# Fitting a nanobody to the helical face of an ArnR1-like protein

A helical surface that mixes hydrophobic side chains with amides and charges poses a chemical problem: a binder must cover the nonpolar patches while compensating the polar groups that it shields from water. The target here was such a surface on an ArnR1-like winged helix-turn-helix domain-containing protein from unclassified Nitrososphaerota. All structures were predicted, and every outcome was computed from them rather than measured.

Target sequence: MLNNRRGKLEIFFDILNAISHESLENGVARPTRVHNRSKLSYDKMQSNLNELEKLHMISKSSLSITKKGRGFLADYNKIKDLQAKIERVYFSR

Starting nanobody: QVQLQESGGGLVQAGGSLRLSCAASGTILRDSLSGWYRQAPGKEREFVATILNADSISYADSVKGRFTISRDNAKNTVYLQMNSLKPEDTAVYYCAVQPLLSDPGNYWGQGTQVTVSS

Co-folded model of the target and the binder:
């Protein structure tokens, strides 16, 4: 069985990032807007929301990110910034 | 305590450019979702751009291709480069920050006026 194009870490990041963006823009994250931003099918979205809740990274009822979920976002950001630095510094000719 | 100070607004002719800055204290922008919002007289505040990291940048459709958000982590400052300005871009521009690690919540600057004359 092949995975989709994104690994689990990236999918979790995309969902948490979508919640964060929607809550900043509108004060509250709305499920339809989060779903659209995540670019997942409905079934995959629901499955991943359930996993995130089991991991204590979100509250599914309010569609909000917990302290643990925000920690994940912050750590993932450090990874992405390092990836960008690698491309800028080491891939330039 | 999170404090945000916008600067760089002013009066500019249509087709011109401006660069807005938002310097933050009391939080680290590298560990935050940051963005720009704007409000024209008599209108609701609207989204302009957000940055979480190098791969997670979003723009409103009305500004795509004209505006660029960026962040300088060493200066703890987020920028909005606004090119090809139009009179419809006239608004008060607000910096907004959502810290991820400390003092969670949404924080807003006082705003900076951008006026684009035709």
């Amino acid at each position: 069985m092949l995975n989709n194009r994104r690994g689990k870490l990236e999918i979790f990041f995309d969902i948490l990032n979508a919640i964060s963006h929607e809550s900043l823009e509108n004060g509250v994250a709305r499920p339809t807007r989060v779903h659209n931003r995540s670019k997942l099918s409905y079934d995959k979205m629901q499955s991943n929301l359930n996993e995130l809740e089991k991991l204590h990274m979100i509250s599914k009822s309010s569609l909000s990110i917990t302290k643990k979920g925000r920690g994940f976002l912050a750590d993932y950001n450090k990874i992405k910034d390092l990836q960008a630095k690698i491309e800028r510094v080491y891939f330039s000719r | 305590q999170v404090q945000l100070q916008e600067s760089g607004g002013g009066l500019v002719q249509a087709g011109g450019s401006l660069r807005l800055s938002c310097a933050a204290s009391g939080t680290i922008l590298r560990d935050s979702l940051s963005g720009w919002y704007r409000q024209a007289p008599g209108k609701e505040r609207e989204f302009v751009a957000t940055i979480l990291n190098a791969d997670s940048i979003s723009y409103a459709d009305s500004v795509k291709g004209r505006f660029t958000i960026s962040r300088d982590n060493a200066k703890n400052t987020v920028y909005l480069q606004m090119n090809s300005l139009k009179p419809e871009d006239t608004a008060v521009y607000y910096c907004a920050v959502q810290p991820l690690l400390s003092d969670p919540g949404n924080y807003w600057g006082q705003g900076t006026q951008v006026t684009v004359s035709s």

Residues are numbered sequentially along each chain, without an antibody numbering scheme. Changes always refer to the binder, and each candidate was made from, and compared with, the best design so far.

In the starting model, binder L33 (CDR1) lay against target S20, H21 and L24. CDR2 reached target F13, N17, H21, N77 and K80, while CDR3 met target S20, S23, L24, R70, L73 and A74.

## Contacts across the CDR loops

The first candidate, R30F+L33M+S56K+L101F, was predicted to be tolerated, with no clear gain, and was not kept. Binder F30 packed against target K78 and D81, K56 formed a salt bridge with target D14, and F101 reached target G71. These additions may have been offset as M33 lost target L24 and binder R71 lost its salt bridge to target D81.

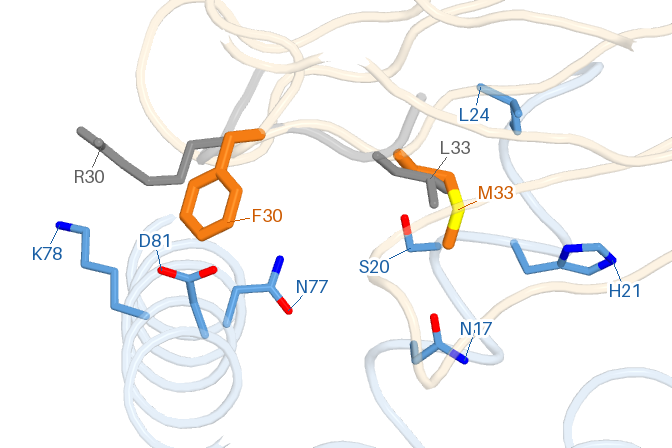
L33M and R30F near target S20, H21, L24, K78 and D81, with old side chains in gray, new ones in orange and target residues in blue. Dashes in these pictures mark polar contacts in a single prediction; a bond that most other predictions lack is treated as absent in the text.

With D55W+N106Y, computed binding went down. In CDR2, W55 still lay against target K80 but could not form aspartate's salt bridge. In CDR3, Y106 kept target L24 but lost the hydrogen bond to the backbone of target S23. Either loss could have contributed, and the pair was dropped.

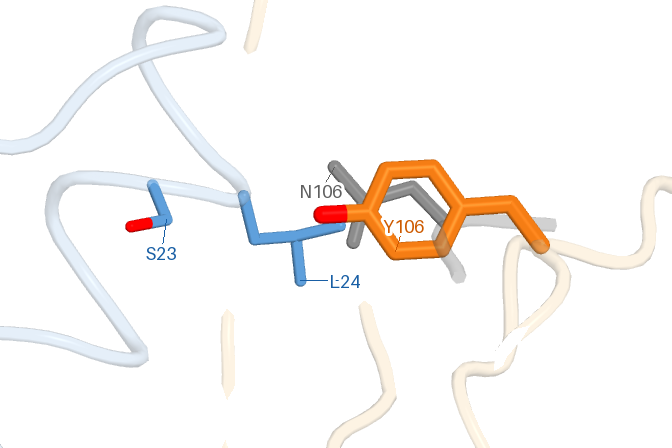
N106Y beside target S23 and L24.

D55M improved the modelled interface and became the best design so far. It also gave up the salt bridge, but methionine packed along target K80, Q83 and A84. A flexible nonpolar chain probably gained more from this helical surface than aspartate had from an exposed charge pair.

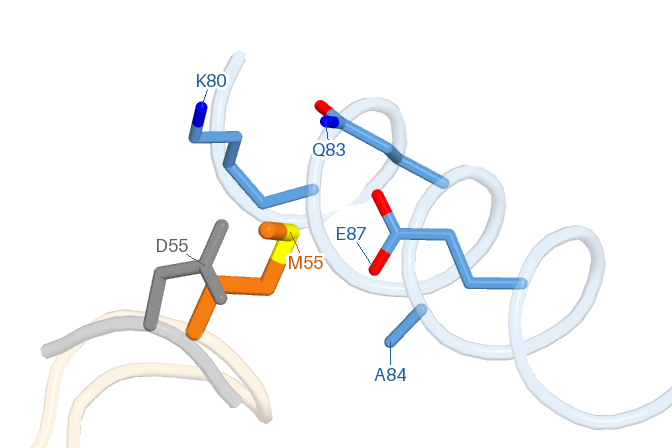
D55M beside target K80, Q83, A84 and E87.

R30Q+L101Y was predicted to be severely damaging and was discarded. Binder Q30 hydrogen-bonded to target D81, which arginine had only grazed, and Y101 kept target A74 while bonding to target D75. The contacts did not explain the decline, though they showed that extra hydrogen bonds need not help.

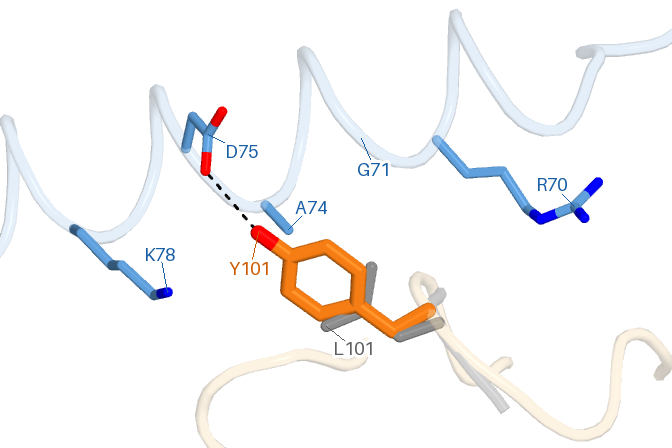
L101Y near target G71, A74 and D75.

Computed binding fell sharply with L33M+T50N+L100R+N106H, which was also rejected. No reliable pose emerged, so new contacts could not be read. Previously, binder T50 had hydrogen-bonded to target H21, and L100 had covered target L73 and A74. Arginine might suit that nonpolar patch poorly, especially beside target R70, but its effect was not isolated.

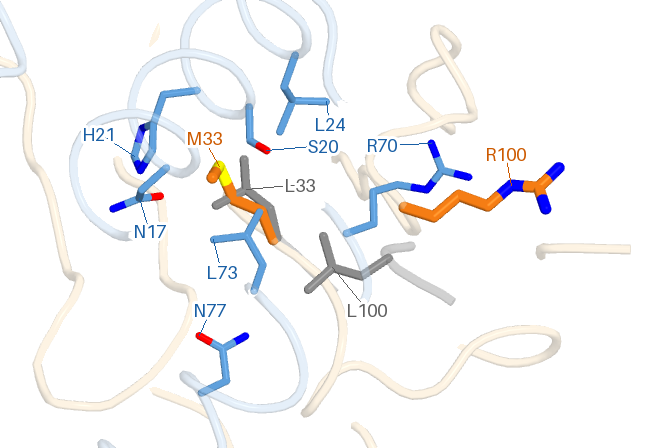
L100R and L33M, laid onto the earlier design's pose, near target S20, H21, L24, R70 and L73.

## CDR2, CDR3 and the neighbouring framework

L52M+A54P, both in CDR2, was predicted to be strongly advantageous and was carried forward. Binder M52 retained leucine's contacts with target F13, N17 and N77, including the backbone hydrogen bond to N77, and extended to target L73. P54 exchanged a backbone hydrogen bond to target D81 for packing on target D81 and A84. Longer reach and a stiffer loop were both plausible contributors.

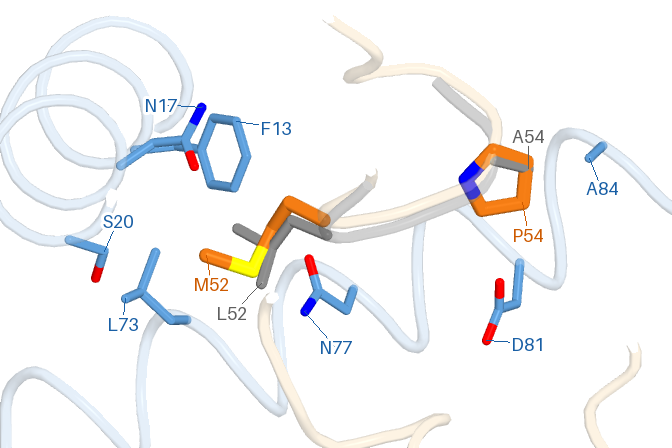
L52M and A54P among target F13, N17, L73, N77, D81 and A84.

The modelled interface deteriorated with S56Y, so serine stayed. Tyrosine kept target F13 and added target K80, but lost serine's hydrogen bond to target N17. Its large ring may have fitted poorly, although the contacts alone did not settle the cause.

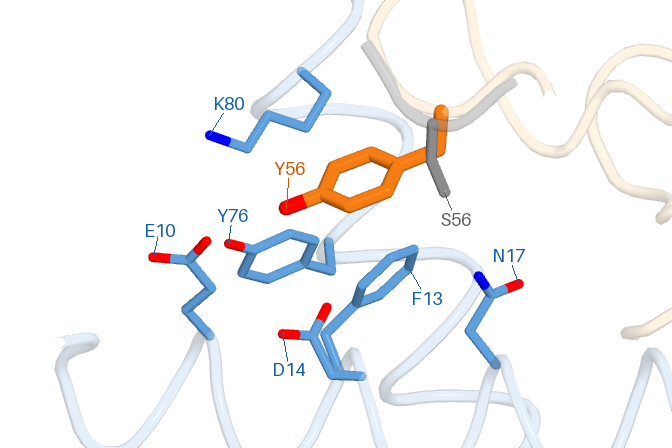
S56Y near target F13, N17 and K80.

L101V+N106L, in CDR3, sent computed binding far down and was not retained. The shorter V101 scarcely reached target A74, and L106 kept target L24 but lacked the amide that had bonded to the target S23 backbone. Binder Q98 also lost its hydrogen bonds to target S20, suggesting a wider disturbance of the loop.

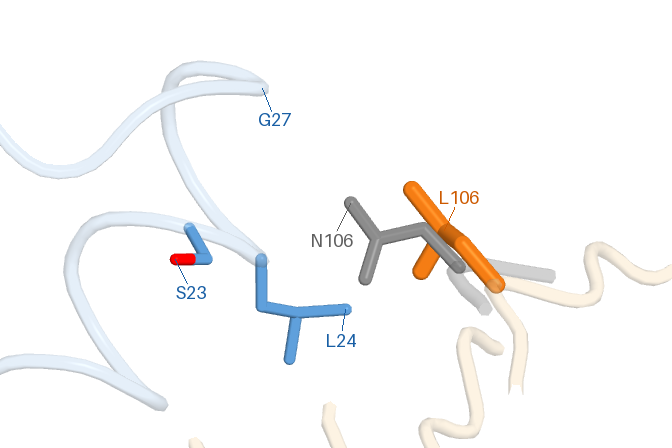
N106L beside target S23, L24 and G27.

L33V+T50N+S58W+L100V was predicted to be highly damaging and was set aside. The complex could not be placed with confidence. Valines would shorten the leucines that had covered target L24 and L73, while tryptophan added bulk where serine had brushed target H21 and R37. T50N again removed the threonine that had bonded to target H21, but no single cause could be assigned.

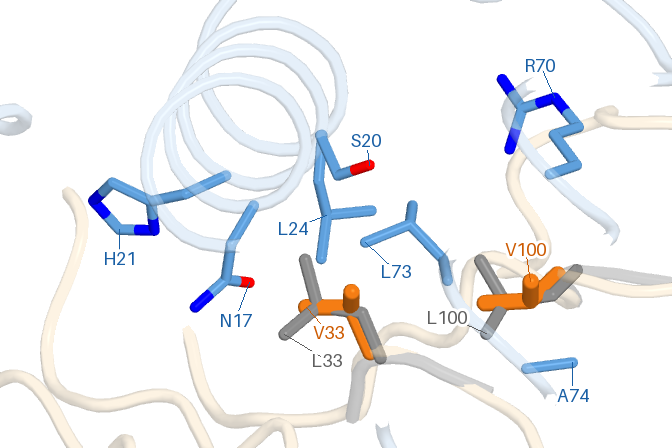
L100V and L33V with target S20, H21, L24, L73 and A74.

A96V, at the base of CDR3, left computed binding essentially unchanged and was not adopted. Both residues packed on target L24, so there appeared to be room for valine but little reward. New hydrogen bonds from binder S58 to target R37 and binder Q98 to target S23 brought no net benefit.

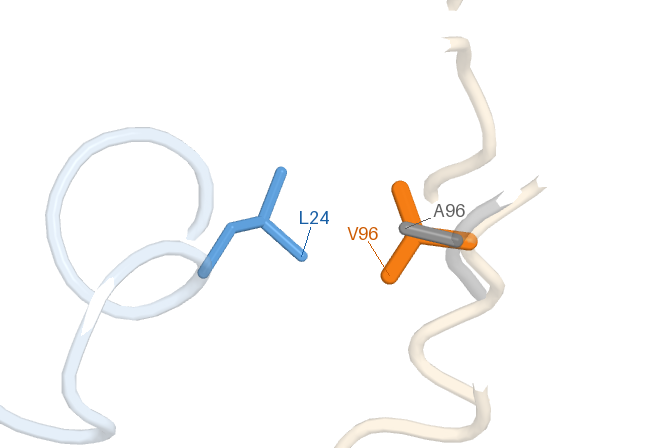
A96V beside target L24.

Computed binding went up with R30K+S56H+S58D+S102T, which became the best design so far. Binder H56 packed on target F13 and K80 and gave up the bond to target N17, just as tyrosine had, so those contacts did not explain the difference. D58 only grazed target H21 and R37, though its charge may have complemented the arginine. K30 barely met the target and T102 made no lasting contact, and credit could not be apportioned.

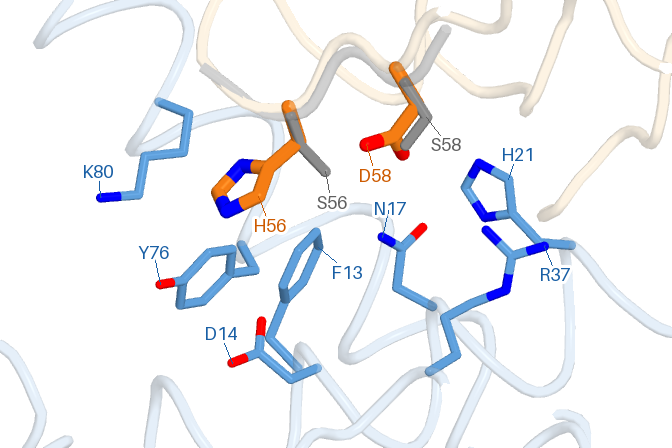
S56H and S58D near target F13, N17, H21, R37 and K80.

## The CDR2 patch and the contacts around it

With L33Q+M52L+H56N+Q98H, the modelled interface deteriorated markedly, and the changes were dropped. Binder L52 no longer reached target L73, N56 lost target K80, and H98 lacked glutamine's hydrogen bonds to target S20. Q33 did bond to target S20, but placed a polar amide against target L24, which probably suited leucine better.

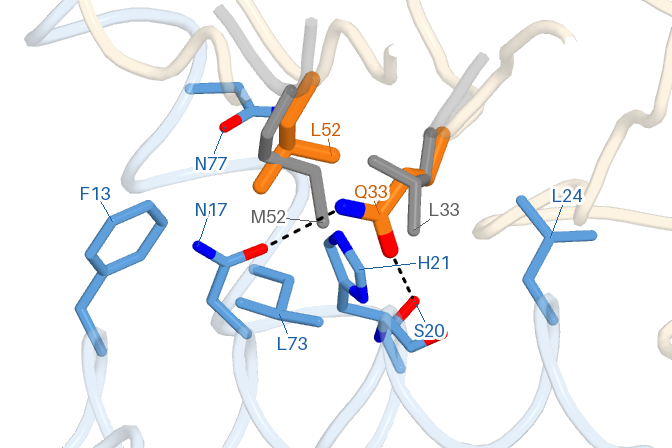
M52L and L33Q near target F13, N17, S20, H21, L24 and L73.

K30S+M52H+P104E+N106H was predicted to be very damaging and was rejected, having yielded no trustworthy pose. Binder K30 had been peripheral, but M52 had covered target F13 and L73, P104 had rested on target R70, and N106 had bonded to the target S23 backbone. Whether E104 could pair with target R70 remained unknown.

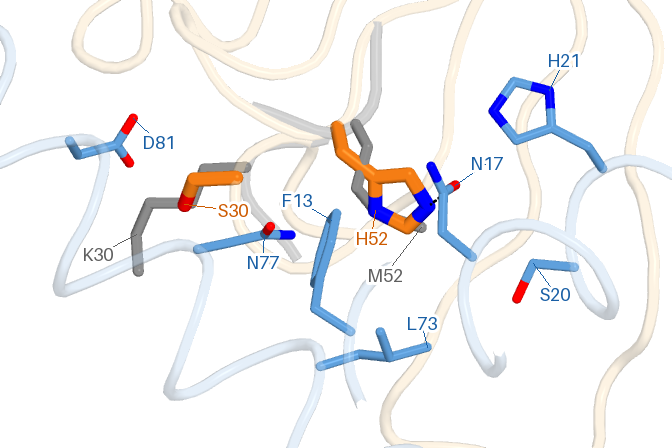
M52H and K30S near target F13, N17, L73, N77 and D81.

M52L+P54A+M55S+H56S lowered computed binding steeply and was not kept. Binder L52 lost target N17 and L73, A54 only skimmed target D81, S55 barely met target K80 and A84, and S56 hardly reached target F13. This retreat across CDR2 supported the inference that its combined packing mattered.

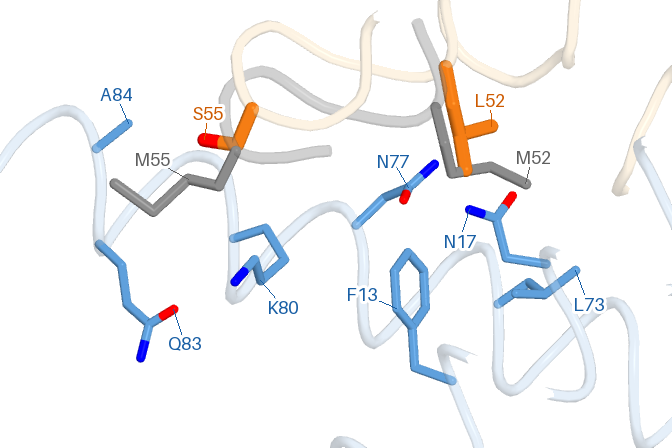
M52L and M55S near target F13, N17, L73, K80, Q83 and A84.

The modelled interface deteriorated greatly with L33F+N53Y+P54L+M55L, which was discarded. Binder F33 kept leucine's partners, but Y53 lost asparagine's hydrogen bond to target N77, L54 lost target A84, and L55 made only glancing contacts. The bonds from binder T50 to target H21 and from the M52 backbone to target N77 also vanished, suggesting that the new shapes displaced the loop.

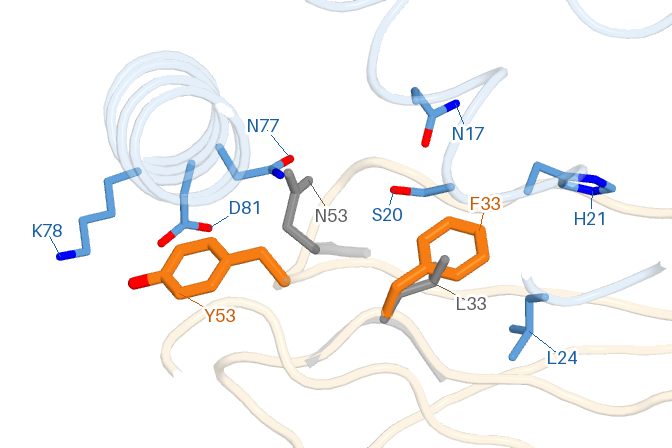
N53Y and L33F, with the old binder laid onto the new pose, near target S20, H21, L24, N77, K78 and D81.

L33W+P54L+D58L+P99D was predicted to do heavy damage and was not adopted. Binder W33 kept target H21 and L24 but lost target S20, while L54 traded packing on target D81 for a backbone hydrogen bond. L58 and D99 found no steady partners where their predecessors had made faint contacts. Removing prolines from CDR2 and CDR3 may also have loosened those loops.

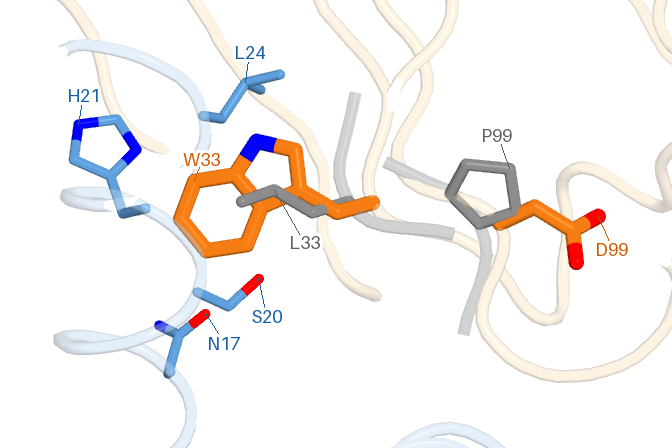
L33W and P99D with target N17, S20, H21 and L24.

Computed binding went down with M52I+L101H, and the pair was dropped. Binder H101 still packed on target A74, but I52 kept only target N17, losing target F13, L73 and N77. Branching near the backbone probably denied isoleucine the reach of methionine, although the histidine could also have contributed.

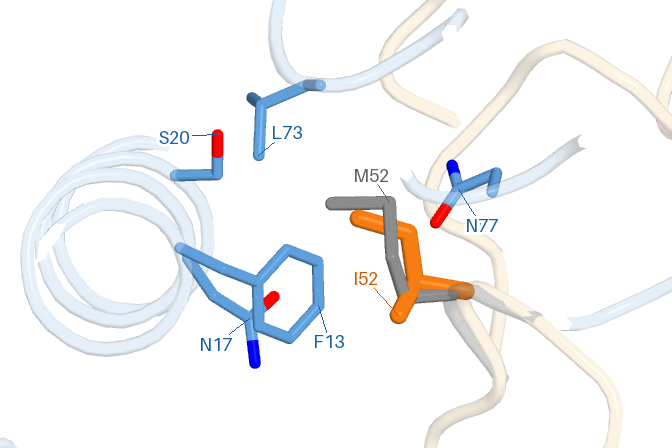
M52I near target F13, N17, L73 and N77.

P54Y+M55H+H56M+L101V was predicted to be strongly damaging and was rejected. Binder Y54 kept target A84 and gained a backbone bond to target D81, but no longer packed on it. H55 exchanged target Q83 for A84, M56 lost target K80, and V101 again scarcely reached target A74. Larger side chains at binder positions 54 and 55 apparently did not compensate for these losses.

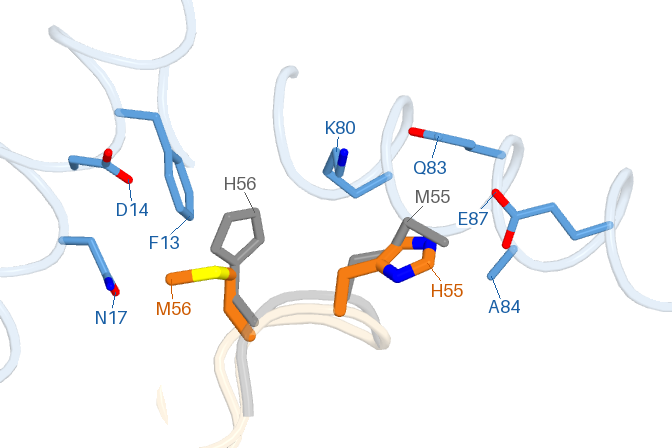
M55H and H56M near target F13, K80, Q83 and A84.

## The interface as a whole

The best design overall carried R30K+L52M+A54P+D55M+S56H+S58D+S102T. Its predicted binding was far better than that of the starting nanobody, and its interface was modelled with confidence.

Final nanobody: QVQLQESGGGLVQAGGSLRLSCAASGTILKDSLSGWYRQAPGKEREFVATIMNPMHIDYADSVKGRFTISRDNAKNTVYLQMNSLKPEDTAVYYCAVQPLLTDPGNYWGQGTQVTVSS

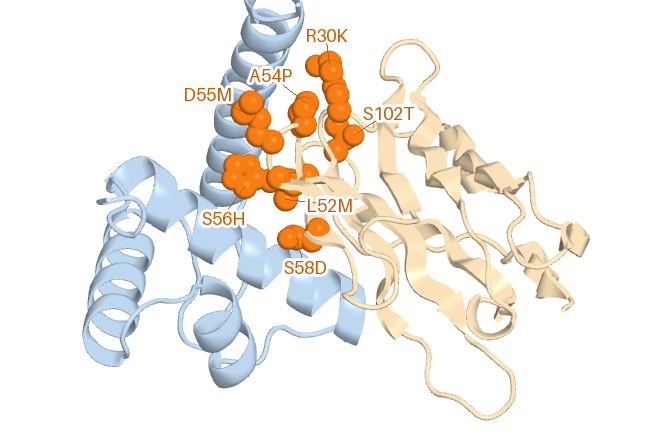
The whole final complex, with the target in pale blue, the binder in pale orange and the side chains that differ from the start as orange spheres.

The predictions favored close CDR2 packing across the target helices. At binder position 55, flexible methionine along target K80 and Q83 was preferred to a salt bridge, the only gain traced to a single change. Methionine at 52, spanning target F13, N17, L73 and N77, was favored together with proline at 54 against target D81 and A84. Histidine at 56 belonged to a favorable combination, whereas tyrosine there was unfavorable by itself.

Around that patch, the predictions favored keeping binder L33 over target S20, H21 and L24, and binder L100 and L101 over target L73 and A74. They also favored retaining the hydrogen bonds from binder T50, N53, Q98 and N106 to target H21, N77, S20 and the S23 backbone, respectively. This evidence came from combined changes and was therefore less specific. In these models, the things to avoid were shortening the packing residues, replacing those polar partners, swapping P54 for a bulky residue, and assuming that an added hydrogen bond would raise predicted affinity.